Minibinder mutations against ribosomal protein bS6

The target is small ribosomal subunit protein bS6 from an Actinomycetes bacterium.

Target sequence: MSNYELMLVTPTSLNKDQEEGFLKKTEEIIKKNKGKVTSKKPMGKKKLAYQISGQNEGIYTLMEFEAEGKAVFELENSFRISGEVLRHGIFKIDKKEKK

Starting binder: SEYKEILKLLDIVMSKSSKEEVLESLKKIKKEVKKKLKGRPKALAEALKVIKAVRKKIKEGENVEDMKTDAVVQLKIILAELAQQ

Structure prediction before any mutation:
């Protein structure tokens, strides 16, 4: 069981229900792999410094989660084939007291 | 990980709000990226593209908070891809 940070950039063309549905599917993959979402930080719509897939803006979401390493593999595969992701990244983090 | 210094600089730039401070922090990030990604030319080129584009947009008057956030997120994604190799 390890701790991870997930960064998602999703298209602004997604409506509220579509964005929420995508994030729910992401959380379900984590739970399916015996994980738990420990933090979810929606950062809203932001301008991109250069276009990604023809888009000048994206919706940024940061999550922290605990899971087995299989969750990372499954999330990566899911994001690669999804039309609801402009960019993503997952990396392992060390637990640290933050001040 | 070997990218801890870059990650620390990315956290620092997120705490800055002025145009001048953000541009200076991005210069420090650029130096560290060149140093640490020297053996990874594809990732280095992408990271430098991000930094260059963000700095250009900030100088042109784009929203500093948006551009700062885009740089941090994009650079973290690049580092995440390298850490999985």
């Amino acid at each position: 069981m390890s701790n991870y940070e997930l960064m998602l950039v999703t298209p602004t063309s997604l409506n509220k229900d579509q964005e929420e549905g995508f994030l729910k599917k992401t959380e379900e993959i984590i739970k399916k792999n015996k994980g738990k979402v420990t933090s979810k930080k929606p950062m809203g719509k932001k301008k991109l410094a250069y276009q990604i897939s023809g888009q000048n803006e994206g919706i940024y979401t940061l999550m922290e989660f605990e899971a087995e390493g299989k969750a990372v593999f499954e999330l990566e595969n899911s994001f690669r084939i999804s039309g609801e992701v402009l960019r993503h990244g997952i990396f392992k983090i060390d637990k640290k007291e933050k001040k | 990980s070997e990218y801890k210094e870059i990650l620390k600089l990315l956290d620092i730039v997120m705490s800055k709000s002025s145009k001048e401070e953000v541009l200076e922090s991005l210069k420090k990030i650029k130096k560290e990226v060149k140093k640490k990604l020297k053996g990874r030319p594809k990732a280095l080129a992408e990271a430098l593209k991000v930094i260059k584009a963000v700095r250009k947009k900030i100088k042109e008057g784009e929203n500093v908070e948006d551009m700062k956030t885009d740089a941090v997120v994009q650079l973290k994604i690049i580092l995440a891809e390298l850490a999985q190799q």

Every structure and every effect on binding described here is predicted by computer, not measured.

1. The first trial mutates the binder's glutamate 46 to lysine, glutamine 74 to aspartate and alanine 80 to threonine, and the modelled interaction gets weaker. Glu46 in helix 3 loses its salt bridge to target Arg87, and position 74 in helix 4 loses its hydrogen bond to the same arginine. Thr80 keeps alanine's packing on target Gly89 and Phe91. The starting design remains the baseline.

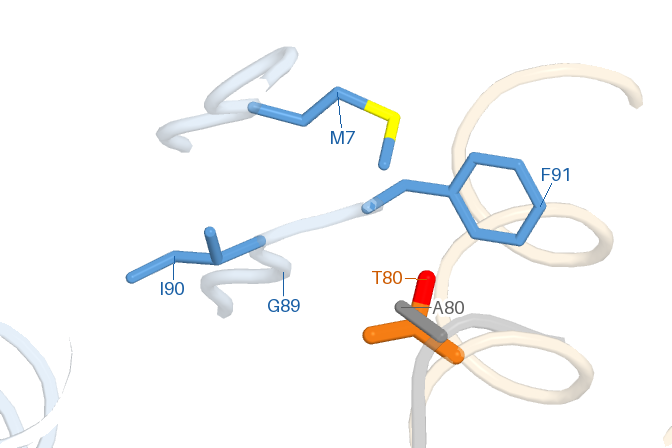
Alanine 80 to threonine beside target Gly89 and Phe91, with the old side chain gray, the new one orange and target residues blue. Dashes in these pictures mark polar contacts in a single prediction; only those that persist from model to model count as bonds in the text.

2. Mutating lysine 42 to arginine and aspartate 70 to asparagine improves predicted binding, giving a new baseline. Position 42 makes no lasting target contact. In helix 4, Asn70 keeps aspartate's hydrogen bonds to target Tyr60 and the Ala49 backbone, and adds one to the target's Lys47 backbone. A neutral amide, which can donate as well as accept hydrogen bonds, plausibly suits this loop better.

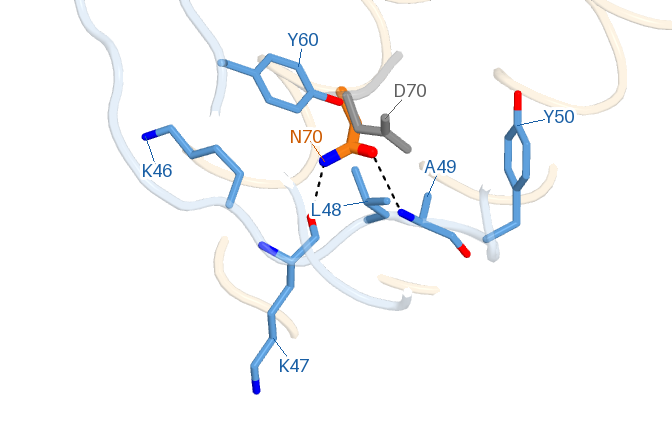
Aspartate 70 to asparagine, with target Lys47, Leu48, Ala49 and Tyr60.

3. With glutamate 46 to aspartate, valine 73 to tyrosine and glutamine 84 to arginine, the design falls far behind in the prediction. The shorter Asp46 no longer pairs with target Arg87. Tyr73 trades target Tyr60 for Met43 and Leu62, and its bulk may disturb helix 4. Arg84 forms a salt bridge with target Glu76 but loses glutamine's hydrogen bond to the target's Ile90 backbone.

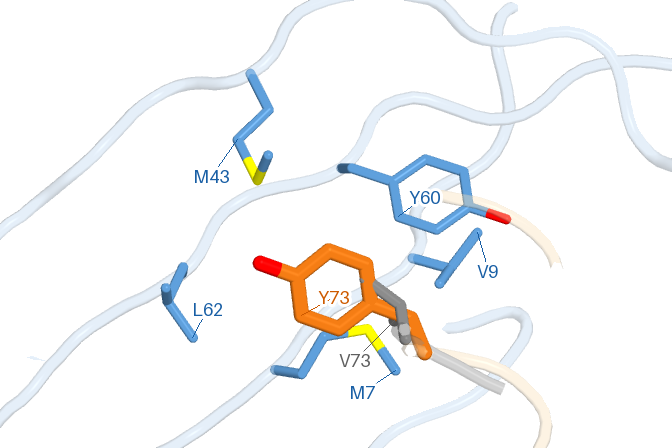
Valine 73 to tyrosine among target Met7, Met43, Tyr60 and Leu62.

4. Lysine 76 to arginine, glutamate 81 to leucine and glutamine 84 to glutamate, all in helix 4, greatly reduce predicted binding. Arg76 keeps the salt bridge to target Glu5 but leaves target Met7, while position 81 had little contact to lose. Glu84 replaces hydrogen bonds with a negative charge beside target Glu76, a likely source of repulsion.

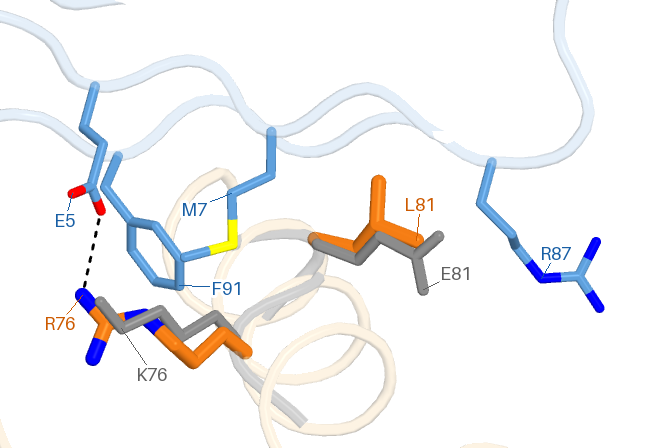
Lysine 76 to arginine and glutamate 81 to leucine, with target Glu5, Met7, Arg87 and Phe91.

5. The variant with methionine 14 to glutamate and alanine 80 to isoleucine is predicted to bind much more weakly. Met14 in helix 1 only grazed target Met43. Ile80 still meets target Gly89 and Phe91, but binder Ile77 comes off target Met7, suggesting that the branched side chain props helix 4 away from the sheet.

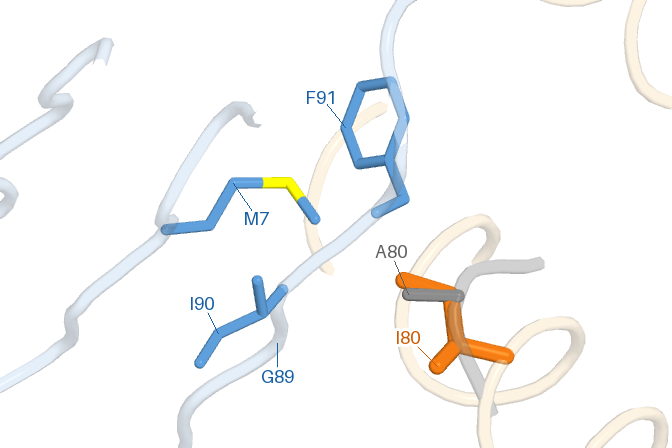
Alanine 80 to isoleucine against target Gly89 and Phe91.

6. Aspartate 66 to proline and lysine 76 to glutamate leave the modelled interaction far weaker, and the binder cannot be placed reliably. Both mutations remove salt bridges from helix 4, to target Lys46 and Glu5 respectively. Glu76 in the binder would also be expected to repel target Glu5.

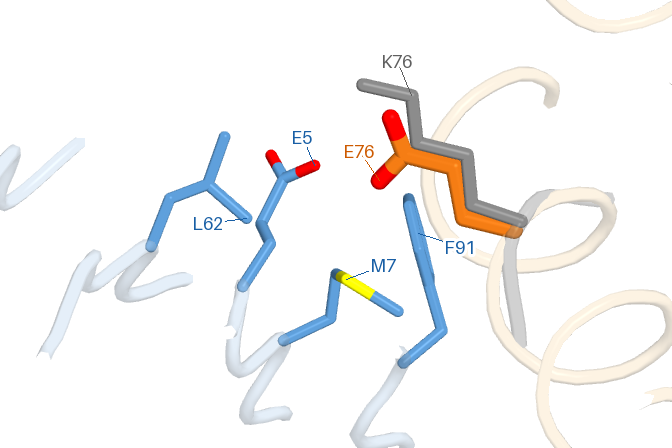
Lysine 76 to glutamate, laid onto the earlier design's pose, near target Glu5, Met7 and Phe91.

7. Changing aspartate 66 to glutamine and glutamine 84 to tryptophan reduces predicted binding. Gln66 keeps the hydrogen bond to the target's Lys47 backbone but, being neutral, cannot form a salt bridge with target Lys46. Trp84 gains packing on target Tyr4 and Val72 while giving up the hydrogen bond to target Glu76. The added packing apparently does not repay the polar losses.

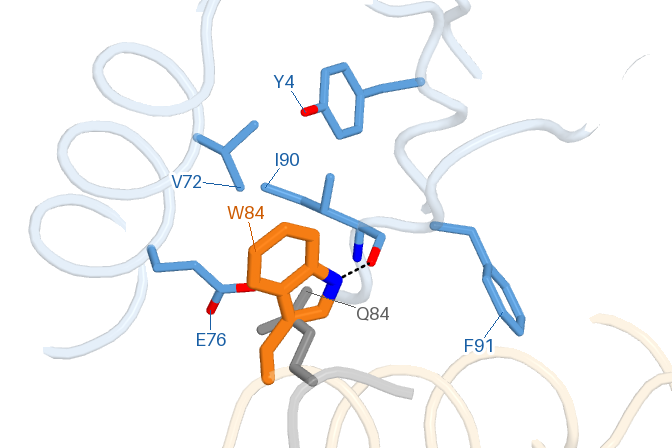
Glutamine 84 to tryptophan, with target Tyr4, Val72, Glu76 and Ile90.

8. Lysine 57 to arginine, glutamate 62 to valine and lysine 76 to serine come out far behind in the prediction. Arg57 still rests on target Ala49, but Val62, in the loop before helix 4, loses the salt bridge to target Lys47. Ser76 touches target Met7 yet is too short for Glu5 and Phe91. Either lost charge pair could matter.

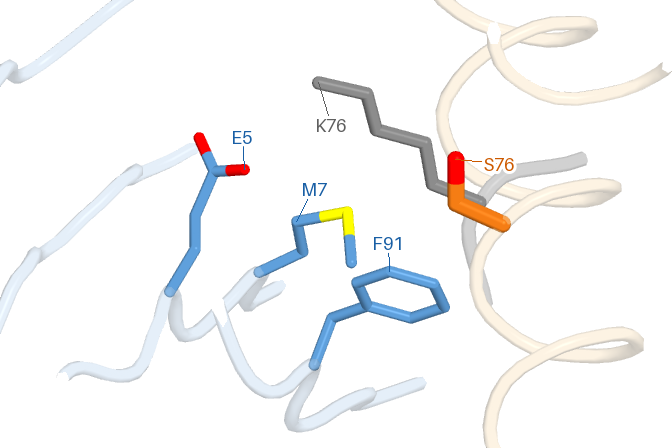
Lysine 76 to serine beside target Glu5, Met7 and Phe91.

9. After asparagine 70 to arginine and glutamine 74 to proline, predicted binding drops sharply, and no dependable pose emerges. Both original residues hydrogen-bonded to target Tyr60. Arginine may be too long for this site, and proline in mid-helix probably distorts helix 4.

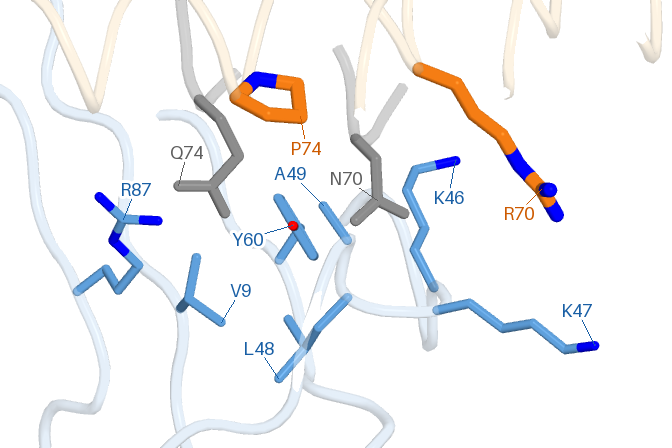
Asparagine 70 to arginine and glutamine 74 to proline, with target Leu48, Tyr60 and Arg87.

10. This trial combines aspartate 11 to glutamate, glutamate 46 to tyrosine, lysine 76 to leucine and isoleucine 78 to leucine, and the modelled interaction gets much weaker. The binder's placement is uncertain. Positions 11 and 78 had little or no target contact, so the likelier causes are the removed charges that paired with target Arg87 and Glu5.

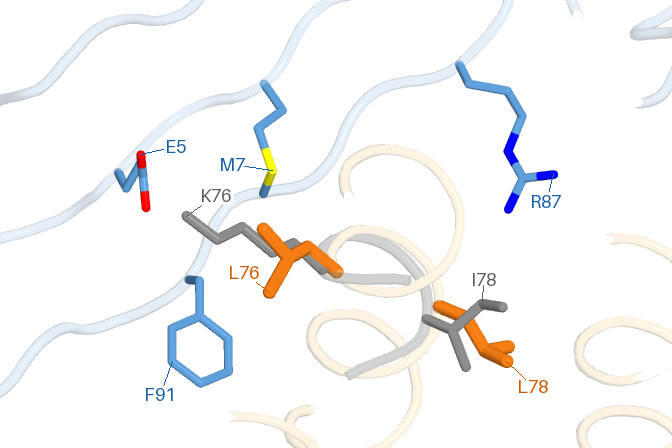
Lysine 76 to leucine and isoleucine 78 to leucine, near target Glu5, Met7, Arg87 and Phe91.

11. Lysine 49 to arginine, isoleucine 58 to leucine and asparagine 70 to serine leave predicted binding about unchanged, and the baseline stays. In helix 3, Arg49 still lies against target Tyr50, and position 58 stays out of contact. Ser70 only brushes the target, so asparagine's hydrogen bonds seem dispensable. Perhaps being compact and uncharged matters more here.

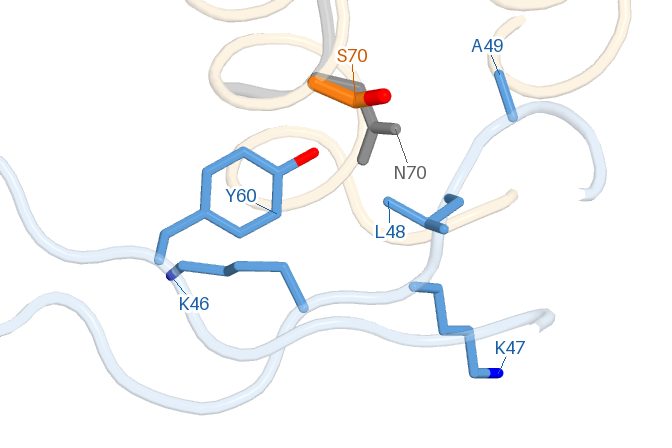
Asparagine 70 to serine, with target Lys47, Leu48, Ala49 and Tyr60.

12. Threonine 69 to serine, asparagine 70 to glutamine, lysine 76 to arginine and alanine 80 to leucine put the design far behind in the prediction. Without a trustworthy pose, the new contacts are unknown. All four lie on the binding face of helix 4, where Thr69 packed on target Met43, Lys46 and Tyr60, and the three enlarged side chains may cause crowding.

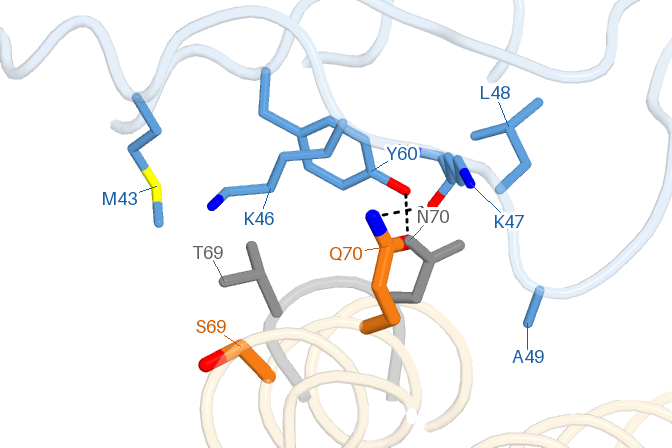
Asparagine 70 to glutamine and threonine 69 to serine, with target Met43, Lys46, Leu48 and Tyr60.

13. With methionine 67 to isoleucine and alanine 80 to tyrosine, the binder is predicted to bind far more weakly. Ile67 loses methionine's packing on target Lys47 and Ala49. Tyr80 hydrogen-bonds to target Glu76 and His88, but the pose shifts and helix 3 lets go of target Ala49 and Tyr50. Local gains can accompany a poorer overall fit.

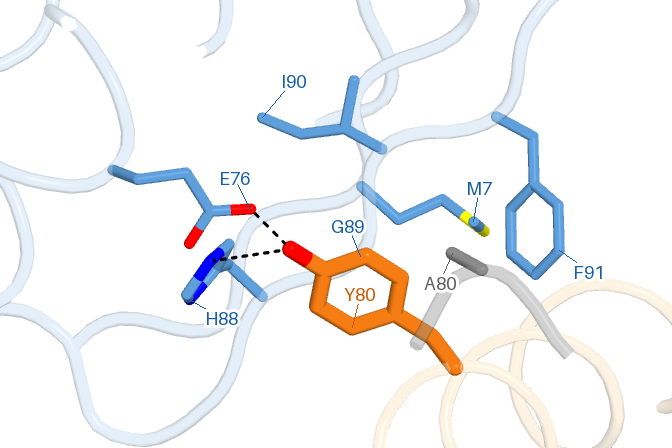
Alanine 80 to tyrosine, with target Glu76, His88, Gly89 and Phe91.

14. Threonine 69 to valine, glutamine 74 to methionine and glutamate 81 to aspartate make the modelled interaction stronger and become the baseline. Val69 keeps threonine's neighbors with a methyl replacing the hydroxyl. Met74 exchanges hydrogen bonds for packing on target Ile52 and Arg87, while Asp81 makes no stable contact. Nonpolar packing probably suits this face of helix 4, since the gain comes even as binder Glu46 loses its salt bridge to target Arg87.

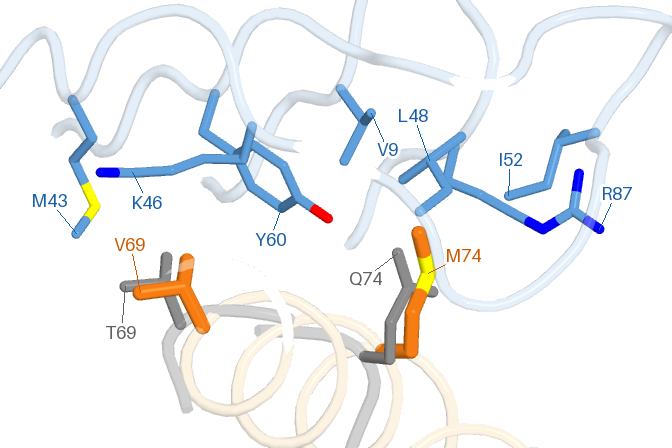
Glutamine 74 to methionine and threonine 69 to valine, with target Met43, Ile52, Tyr60 and Arg87.

15. Predicted binding is greatly reduced by leucine 7 to isoleucine, leucine 79 to lysine and alanine 80 to leucine. All three original residues, from helices 1 and 4, packed on target Phe91, and none of the replacements does. Lys79 pairs with target Glu76 instead, which seems a poor exchange for covering the aromatic ring.

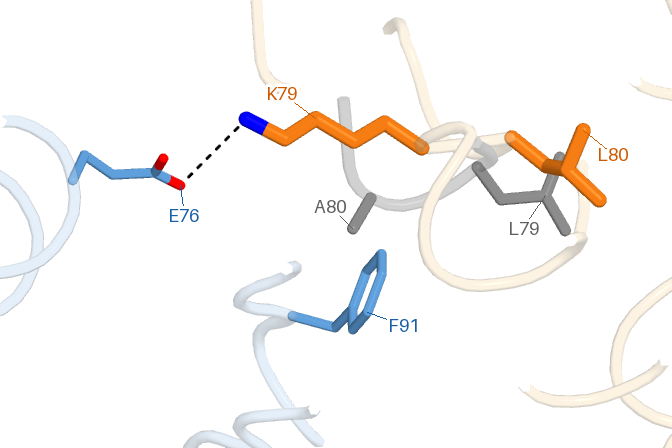
Alanine 80 to leucine and leucine 79 to lysine, with the old binder laid onto the new pose, near target Glu76 and Phe91.

16. Isoleucine 6 to valine, leucine 7 to alanine, lysine 16 to methionine and lysine 49 to histidine come out ahead in the prediction and form the next baseline. Ala7 still packs on target Phe91 and His49 on target Tyr50, while positions 6 and 16 stay clear of the target. Binder Leu79 leaves Phe91, and binder Asp11 nears the like charge of target Glu5. These contacts do not explain the gain.

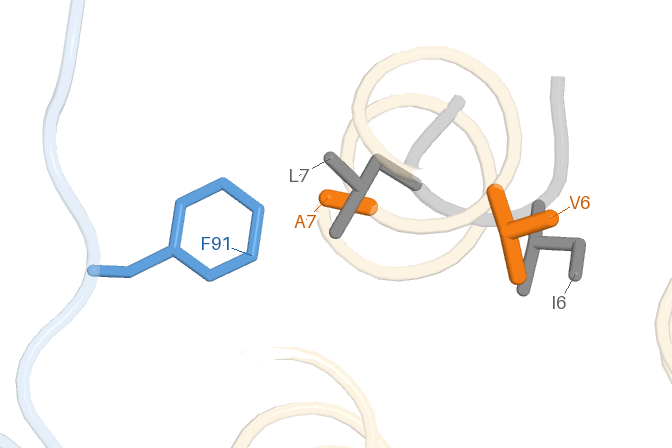
Leucine 7 to alanine and isoleucine 6 to valine, near target Phe91.

17. The modelled interaction gets far weaker with alanine 7 to glutamine, lysine 8 to arginine, alanine 80 to proline and glutamine 84 to isoleucine. Gln7 leaves target Phe91, and position 8 loses a faint contact with target Glu97. Pro80 comes off target Gly89 and may bend helix 4. Ile84 reaches Phe91 but cannot make glutamine's hydrogen bonds to target Glu76 and Ile90.

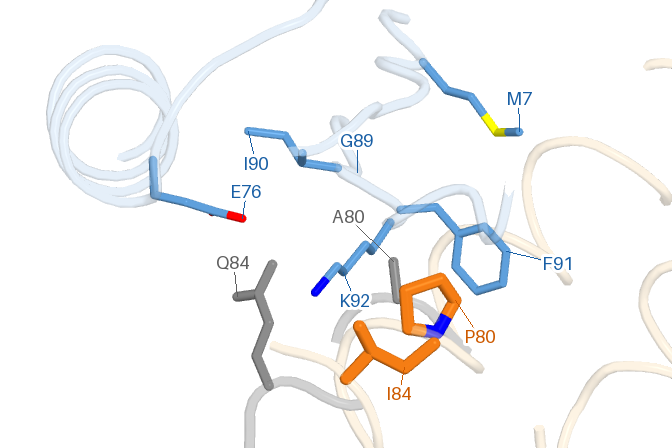
Glutamine 84 to isoleucine and alanine 80 to proline, with target Glu76, Gly89, Ile90 and Phe91.

18. Valine 69 to leucine and isoleucine 77 to alanine give a design predicted to bind much more weakly. Leu69 keeps valine's neighbors, though binder Asp66 loses its hold on target Lys47. Ala77 gives up isoleucine's packing on target Met7, Arg87 and His88, probably leaving a gap beneath helix 4.

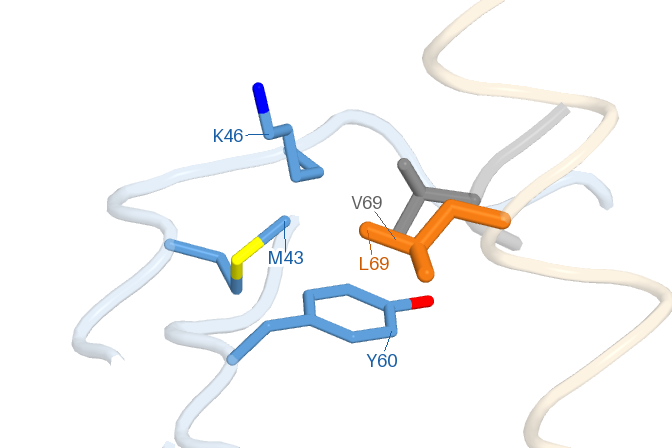
Valine 69 to leucine, with target Met43, Lys46 and Tyr60.

The best design carries the mutations of trials 2, 14 and 16 and comes out far ahead of the start in the prediction, with a confidently modelled interface.

Final binder: SEYKEVAKLLDIVMSMSSKEEVLESLKKIKKEVKKKLKGRPRALAEALHVIKAVRKKIKEGENVEDMKVNAVVMLKIILADLAQQ

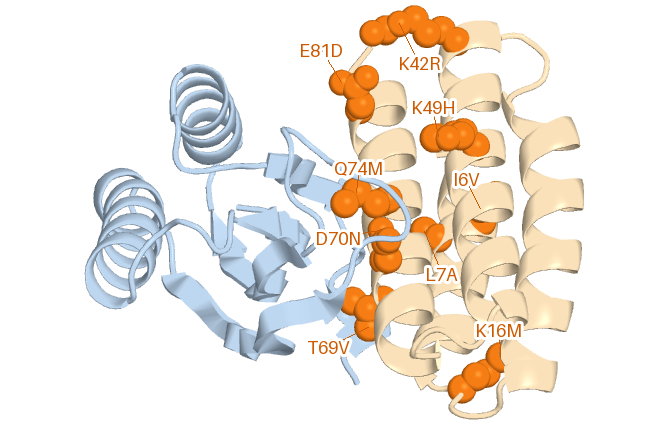
The final complex, with the target pale blue, the binder pale orange and side chains that differ from the start as orange spheres.

The predictions favor a binder that lays helix 4 closely along the target's sheet, though the mutations always came in groups, so single preferences are inferences. Binder Val69, Val73, Met74 and Ile77 supply nonpolar packing across target Met43, Tyr60, Met7, Ile52 and Arg87. Position 80 is best left as alanine against target Gly89 and Phe91, and position 70 compact and neutral, as asparagine or serine.

Around this core, the predictions favor binder Lys76 opposite target Glu5, Gln84 hydrogen-bonding to target Glu76 and Ile90, and Glu62, Asp66 and Met67 around target Lys46 and Lys47. Helix 3 should rest on target Ala49 and Tyr50, with helix 1 covering target Phe91. They disfavor replacing binder Lys76, enlarging positions 73 or 80, shrinking Ile77, putting proline in helix 4, and placing acidic residues at 76 or 84, which face the target's glutamates.